Interviewer: The target is single-stranded DNA-binding protein from Micrococcales: MTNGVTITVVGWAATDPREVVGEGVPFTSFRVASTPRRYDARAGAWQDGRTEWFTVKAFRDTAVNVAGSVRKGDPVVVHGRLRTEEWDTESGPRTGLVVDAGAVGHDLSRGTAVFTRRTHATAEAPADTGAVTS

The starting design is a 93-residue minibinder: GPEPSPEFQARFDALQAEVLRIVREAARRLRRRIEYVFVPEPPLEETGDPDWKVSLWVRLGDRSLSYHVGAADAAELAGYREKILERLRRFLQ

How does it sit?

Designer: Its third strand pairs with the backbone of target Asp88, while its Val39 rests on target Phe27 and its His68 on target Trp87. Acidic binder residues meet target Arg31, Lys57 and Arg94. Every structure and outcome here is computed, not measured.

Interviewer: With that as the template, what does Ala27Leu/Asp51Thr do?

Designer: Predicted binding is essentially unchanged, so the template stays. Both positions only graze the target, before and after.

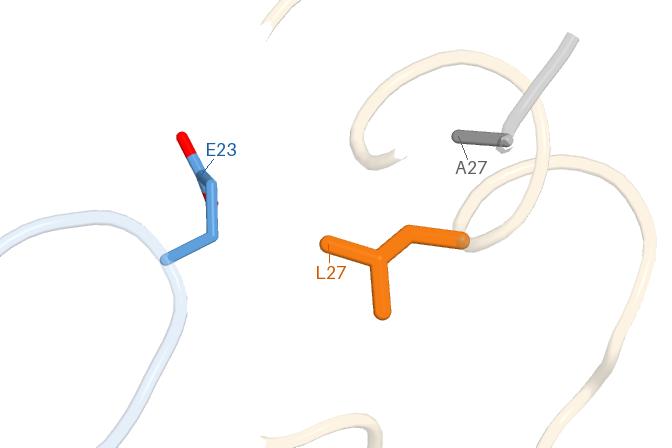
Ala27Leu near target Glu23, with the old side chain gray, the new orange and target residues blue. Dashes in these pictures mark polar contacts in a single prediction; the discussion ignores those that don't recur across predictions.

Interviewer: And Phe8Val/Tyr36Trp/His68Trp?

Designer: This variant is predicted to bind worse. In the template, Phe8 lies against target Arg18 and His68 against target Glu85 and Trp87, while binder Tyr36 is peripheral. Resizing them may spoil the fit, but no reliable pose emerges to show how.

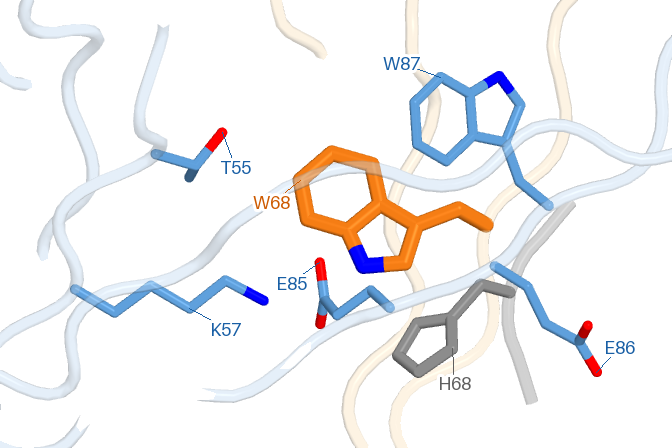
His68Trp beside target Glu85 and Trp87.

Interviewer: What about Leu44Gln/Tyr80Gln?

Designer: A predicted loss. The template's Leu44 leans on target Arg31, and its Tyr80 hydrogen-bonds to the backbone of target Glu90. Glutamine may replace neither the greasy surface nor the ring's reach, though the variant's placement is uncertain.

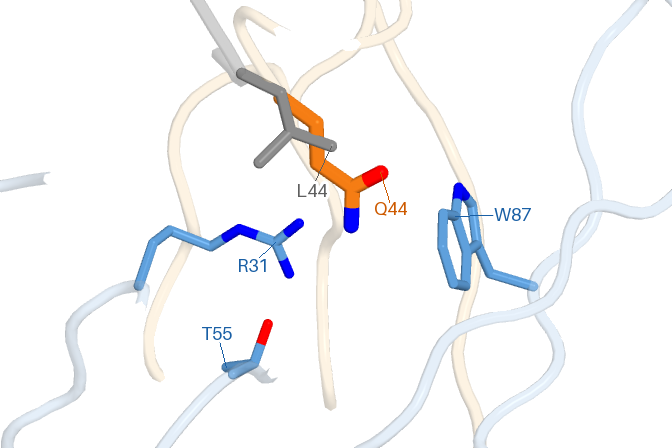
Leu44Gln near target Arg31 and Trp87.

Interviewer: How does Lys53Tyr/Tyr80His fare?

Designer: It is predicted to bind worse. Tyrosine cannot keep lysine's salt bridge to target Glu85, and histidine may fall short of target Glu90. Without a dependable pose, that explanation remains an inference.

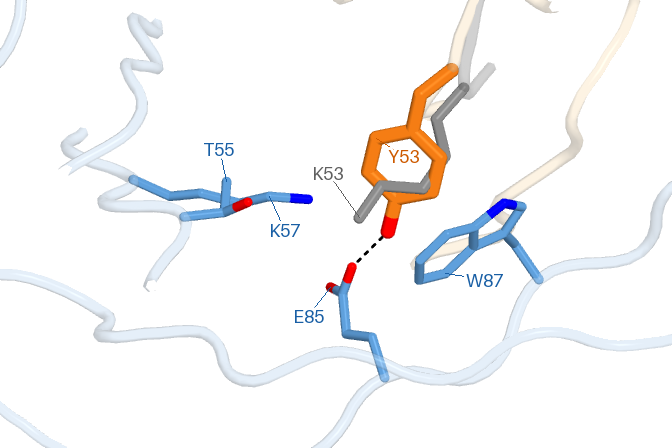
Lys53Tyr near target Lys57, Glu85 and Trp87.

Interviewer: And Lys53Arg/Lys83Gly?

Designer: A predicted gain, making this the template. Binder Arg53 stays on target Trp87, trading the bridge to target Glu85 for a hydrogen bond to target Thr55. Its positive neighbour becomes target Arg31 instead of Lys57. Glycine gives up a salt bridge to target Asp88, while the binder's loop gains packing on target Thr15 and Trp53. Arginine's flat tip may suit tryptophan, but neither mutation is tested alone.

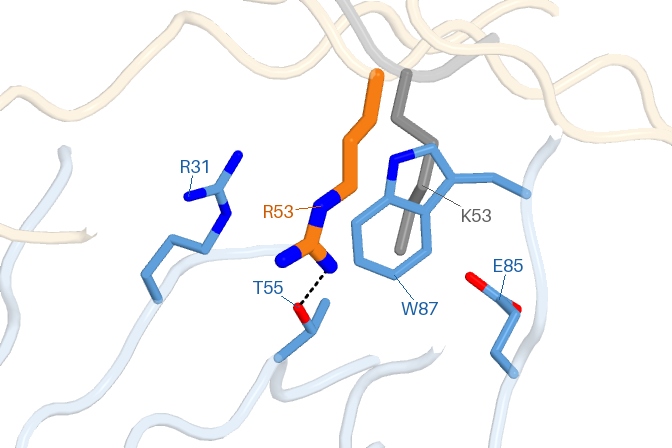
Lys53Arg among target Arg31, Thr55, Glu85 and Trp87.

Interviewer: What comes of Arg32Gln/Phe38His/Tyr67Phe?

Designer: A large predicted loss, with no trustworthy pose. The first two positions hardly reach the target, whereas binder Tyr67 hydrogen-bonds to target Asp88. Removing its hydroxyl is a plausible cause, as is disturbing the binder's own strand with histidine.

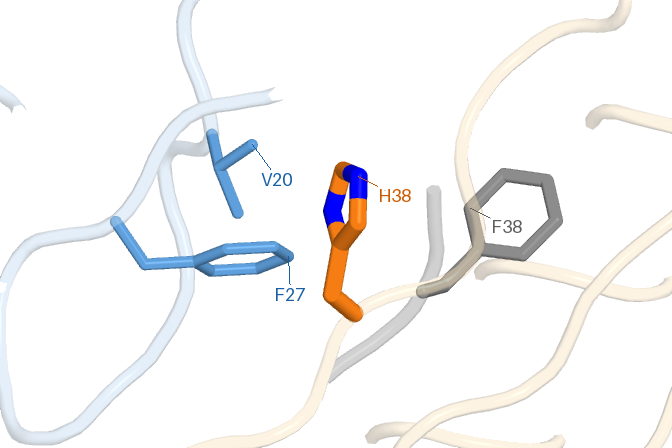
Phe38His near target Val20 and Phe27.

Interviewer: What about Val39Ser/Glu76Gln?

Designer: It is predicted to bind far better and becomes the template. Serine still rests on target Phe27. Glutamine keeps the contact with target Glu90 without a negative charge, plausibly relieving repulsion. The binder also shifts, bringing its Leu20 onto target Glu23, its Tyr36 onto target Gly24 and its Glu35 into a salt bridge with target Arg60. Either mutation could drive this.

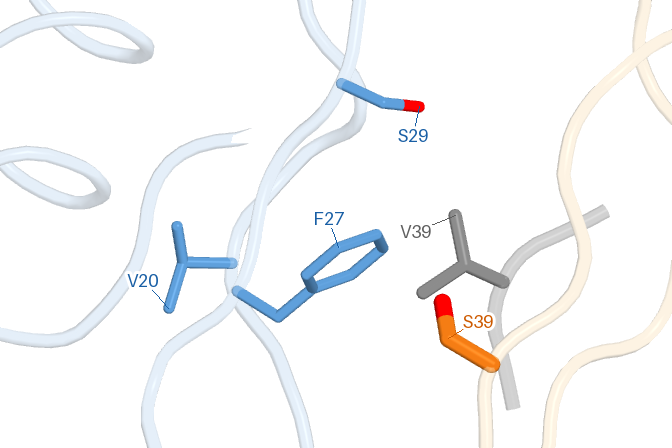
Val39Ser beside target Val20, Phe27 and Ser29.

Interviewer: And Glu41Leu/Glu46Asp/His68Ser?

Designer: The predicted loss is large. Leucine forfeits a hydrogen bond to target Ser29 and a salt bridge to target Lys57. The shorter aspartate no longer bridges to target Arg31. Serine still contacts target Glu85 and Trp87, but the pose moves and its backbone pairing with target Asp88 disappears.

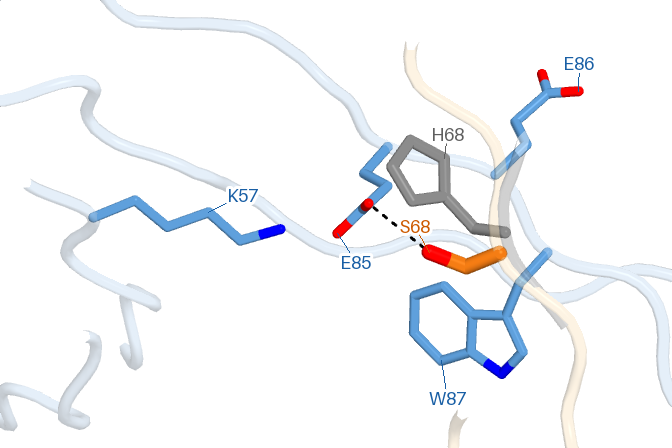
His68Ser near target Glu85 and Trp87.

Interviewer: How about Gly1Arg/Glu35Trp/Val69Met?

Designer: This one is predicted to bind far worse. Tryptophan keeps the packing on target Val25 but loses the salt bridge to target Arg60. The other two positions make little contact either way, so the missing charge is the likeliest explanation.

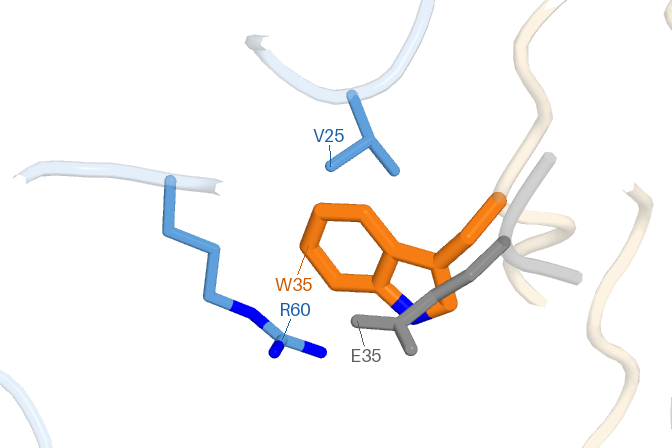
Glu35Trp beside target Val25 and Arg60.

Interviewer: What does Leu20Asp/Asp49Ser do?

Designer: It brings a large predicted loss, and the binder cannot be placed with confidence. Aspartate puts a negative charge where leucine touches target Glu23, which may repel it. Serine cannot sustain the salt bridge to target Arg94.

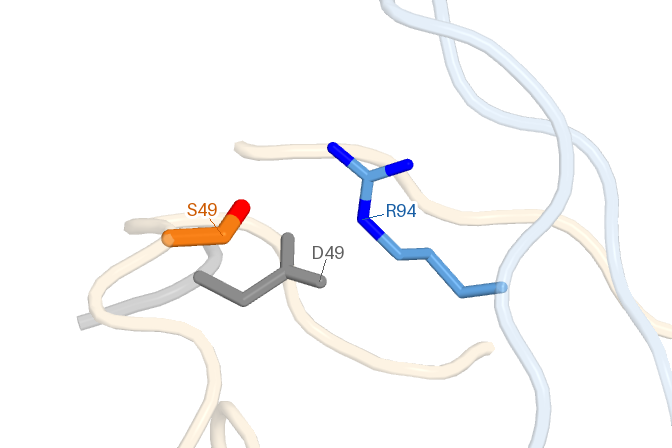
Asp49Ser near target Arg94.

Interviewer: And Pro2Ser/Ser39Arg/Leu44Gln?

Designer: It is predicted to bind worse. Binder position 2 stays marginal. Arginine retains target Phe27 and adds a hydrogen bond to the backbone of target Val21, while glutamine retains target Arg31 but leaves target Trp87. The new bond may not repay the lost hydrophobic contact.

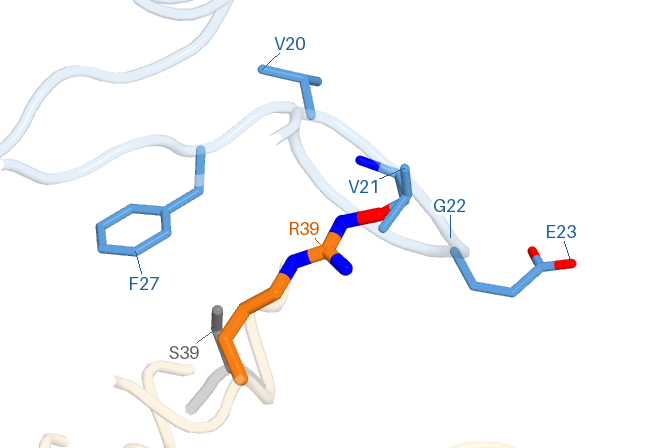
Ser39Arg near target Val21 and Phe27.

Interviewer: What about Leu44Tyr/Arg53Ser?

Designer: A large predicted loss. Both positions let go of target Trp87. Tyrosine still meets target Arg31, but serine, probably too short, makes no lasting contact and loses the hydrogen bond to target Thr55.

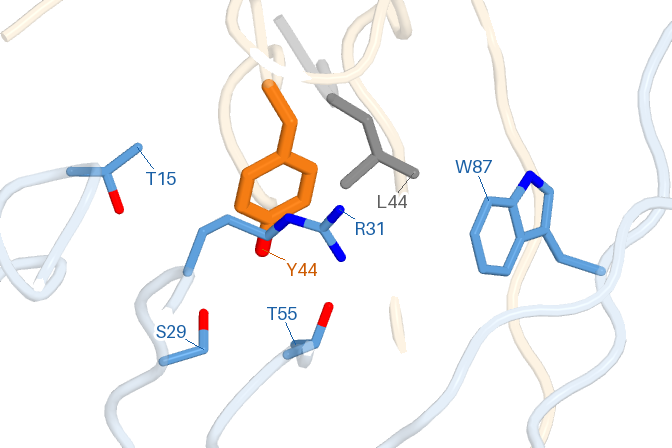
Leu44Tyr near target Arg31, Thr55 and Trp87.

Interviewer: How does Glu35Lys/Glu41Val fare?

Designer: The variant is predicted to bind far worse. The salt bridges to target Arg60 and Lys57 both vanish. Lysine still lies on target Val25, while valine merely brushes target Ser29 and Thr55. This basic stretch of the target seems to prefer acidic partners.

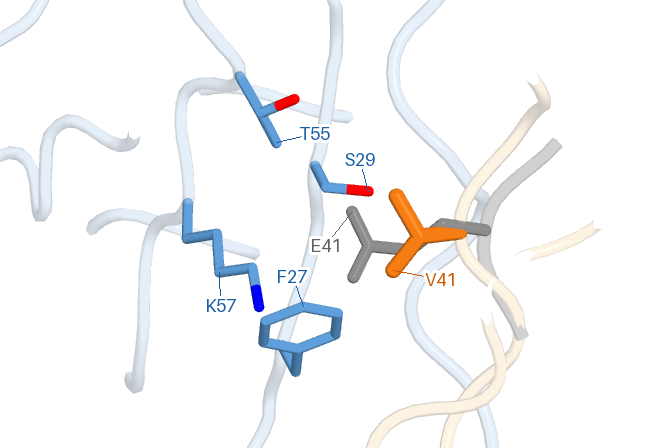
Glu41Val near target Phe27, Ser29 and Lys57.

Interviewer: And Arg53Leu/Tyr80Leu?

Designer: The predicted loss is again large. Binder Leu53 touches target Trp87 but cannot hydrogen-bond to target Thr55. Binder Leu80 loses touch with target Asp88, and binder Tyr67 loses its hydrogen bond there. Hydrophobicity alone seems a poor substitute for long side chains with polar tips.

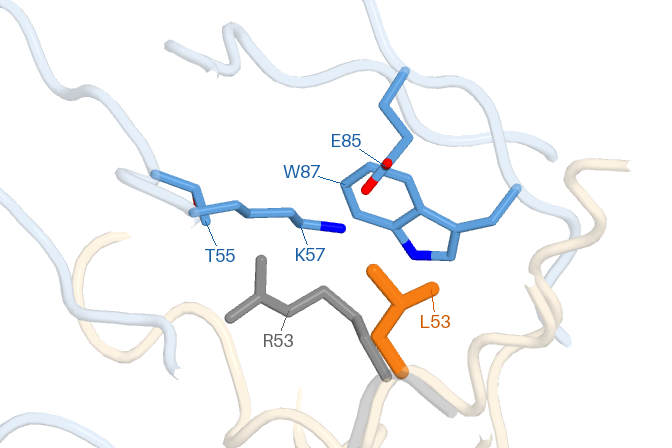
Arg53Leu beside target Thr55 and Trp87.

Interviewer: What comes of Tyr36Trp/Pro40Ala/Pro42Leu?

Designer: It is predicted to bind better and becomes the template. Tryptophan preserves the packing on target Glu23 and Gly24 and the backbone pairing with target Val25. Alanine loses a backbone hydrogen bond to target Arg18. Leucine leaves that arginine for target Thr15 and makes a backbone hydrogen bond to target Arg31.

As the pose shifts, the binder's Leu44 and Thr47 settle on target Trp53, although its Leu44 leaves target Trp87 and its Glu41 stops bridging to target Lys57. Removing prolines may let the loop adjust, but the individual effects cannot be separated.

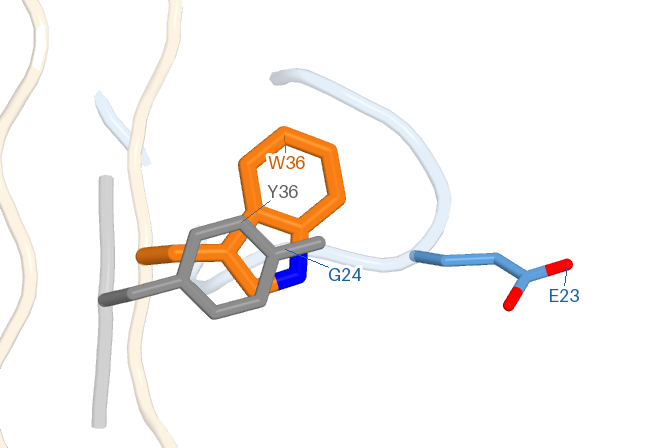
Tyr36Trp beside target Glu23 and Gly24.

Interviewer: And Glu46Arg/His68Glu/Gln76Tyr?

Designer: A large predicted loss. Arginine still rests on target Trp53. Glutamate gains a salt bridge to target Lys57, but sits near negatively charged target Glu85, losing the hydrogen bond to it and the backbone pairing with target Asp88. Tyrosine touches target Glu90 without glutamine's hydrogen bond. These costs probably outweigh the new attraction.

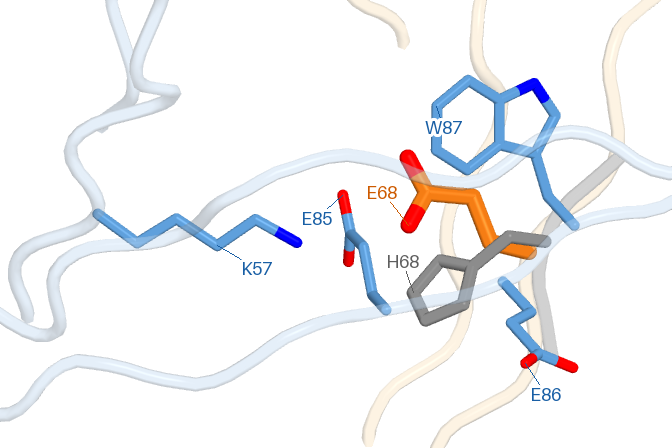
His68Glu among target Lys57, Glu85 and Trp87.

Interviewer: Which design comes out best overall?

Designer: The one combining Lys53Arg/Lys83Gly, Val39Ser/Glu76Gln and Tyr36Trp/Pro40Ala/Pro42Leu, predicted to bind far better than the start: GPEPSPEFQARFDALQAEVLRIVREAARRLRRRIEWVFSAELPLEETGDPDWRVSLWVRLGDRSLSYHVGAADAAQLAGYREGILERLRRFLQ

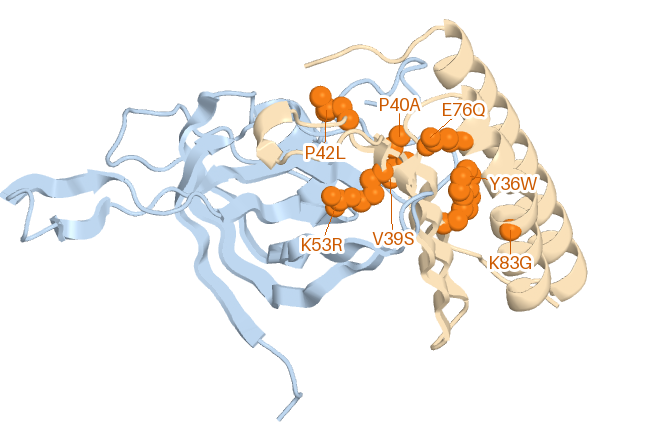
The final complex, with the target pale blue, the binder pale orange and changed side chains as orange spheres.

Interviewer: So what does this target want from a binder?

Designer: The predictions favor backbone pairing at target Val25 and Asp88, with the target's aromatic residues covered. Along the binder's first strand, that means an acid at 35 for target Arg60, an aromatic at 36 over target Glu23 and Gly24, and a small residue at 39 on target Phe27. In the following loop, leucines at 42 and 44 suit the patch of target Thr15, Arg31 and Trp53.

They also favor binder Arg53 and His68 against target Glu85 and Trp87, binder Tyr67 and Tyr80 around target Asp88, and neutral binder Gln76 beside target Glu90.

They disfavor stripping the binder's acids at 35 and 41, placing acids beside target glutamates, shortening binder Arg53, and replacing binder Leu44, His68 or those tyrosines. Because the mutations come in groups, each preference remains an inference.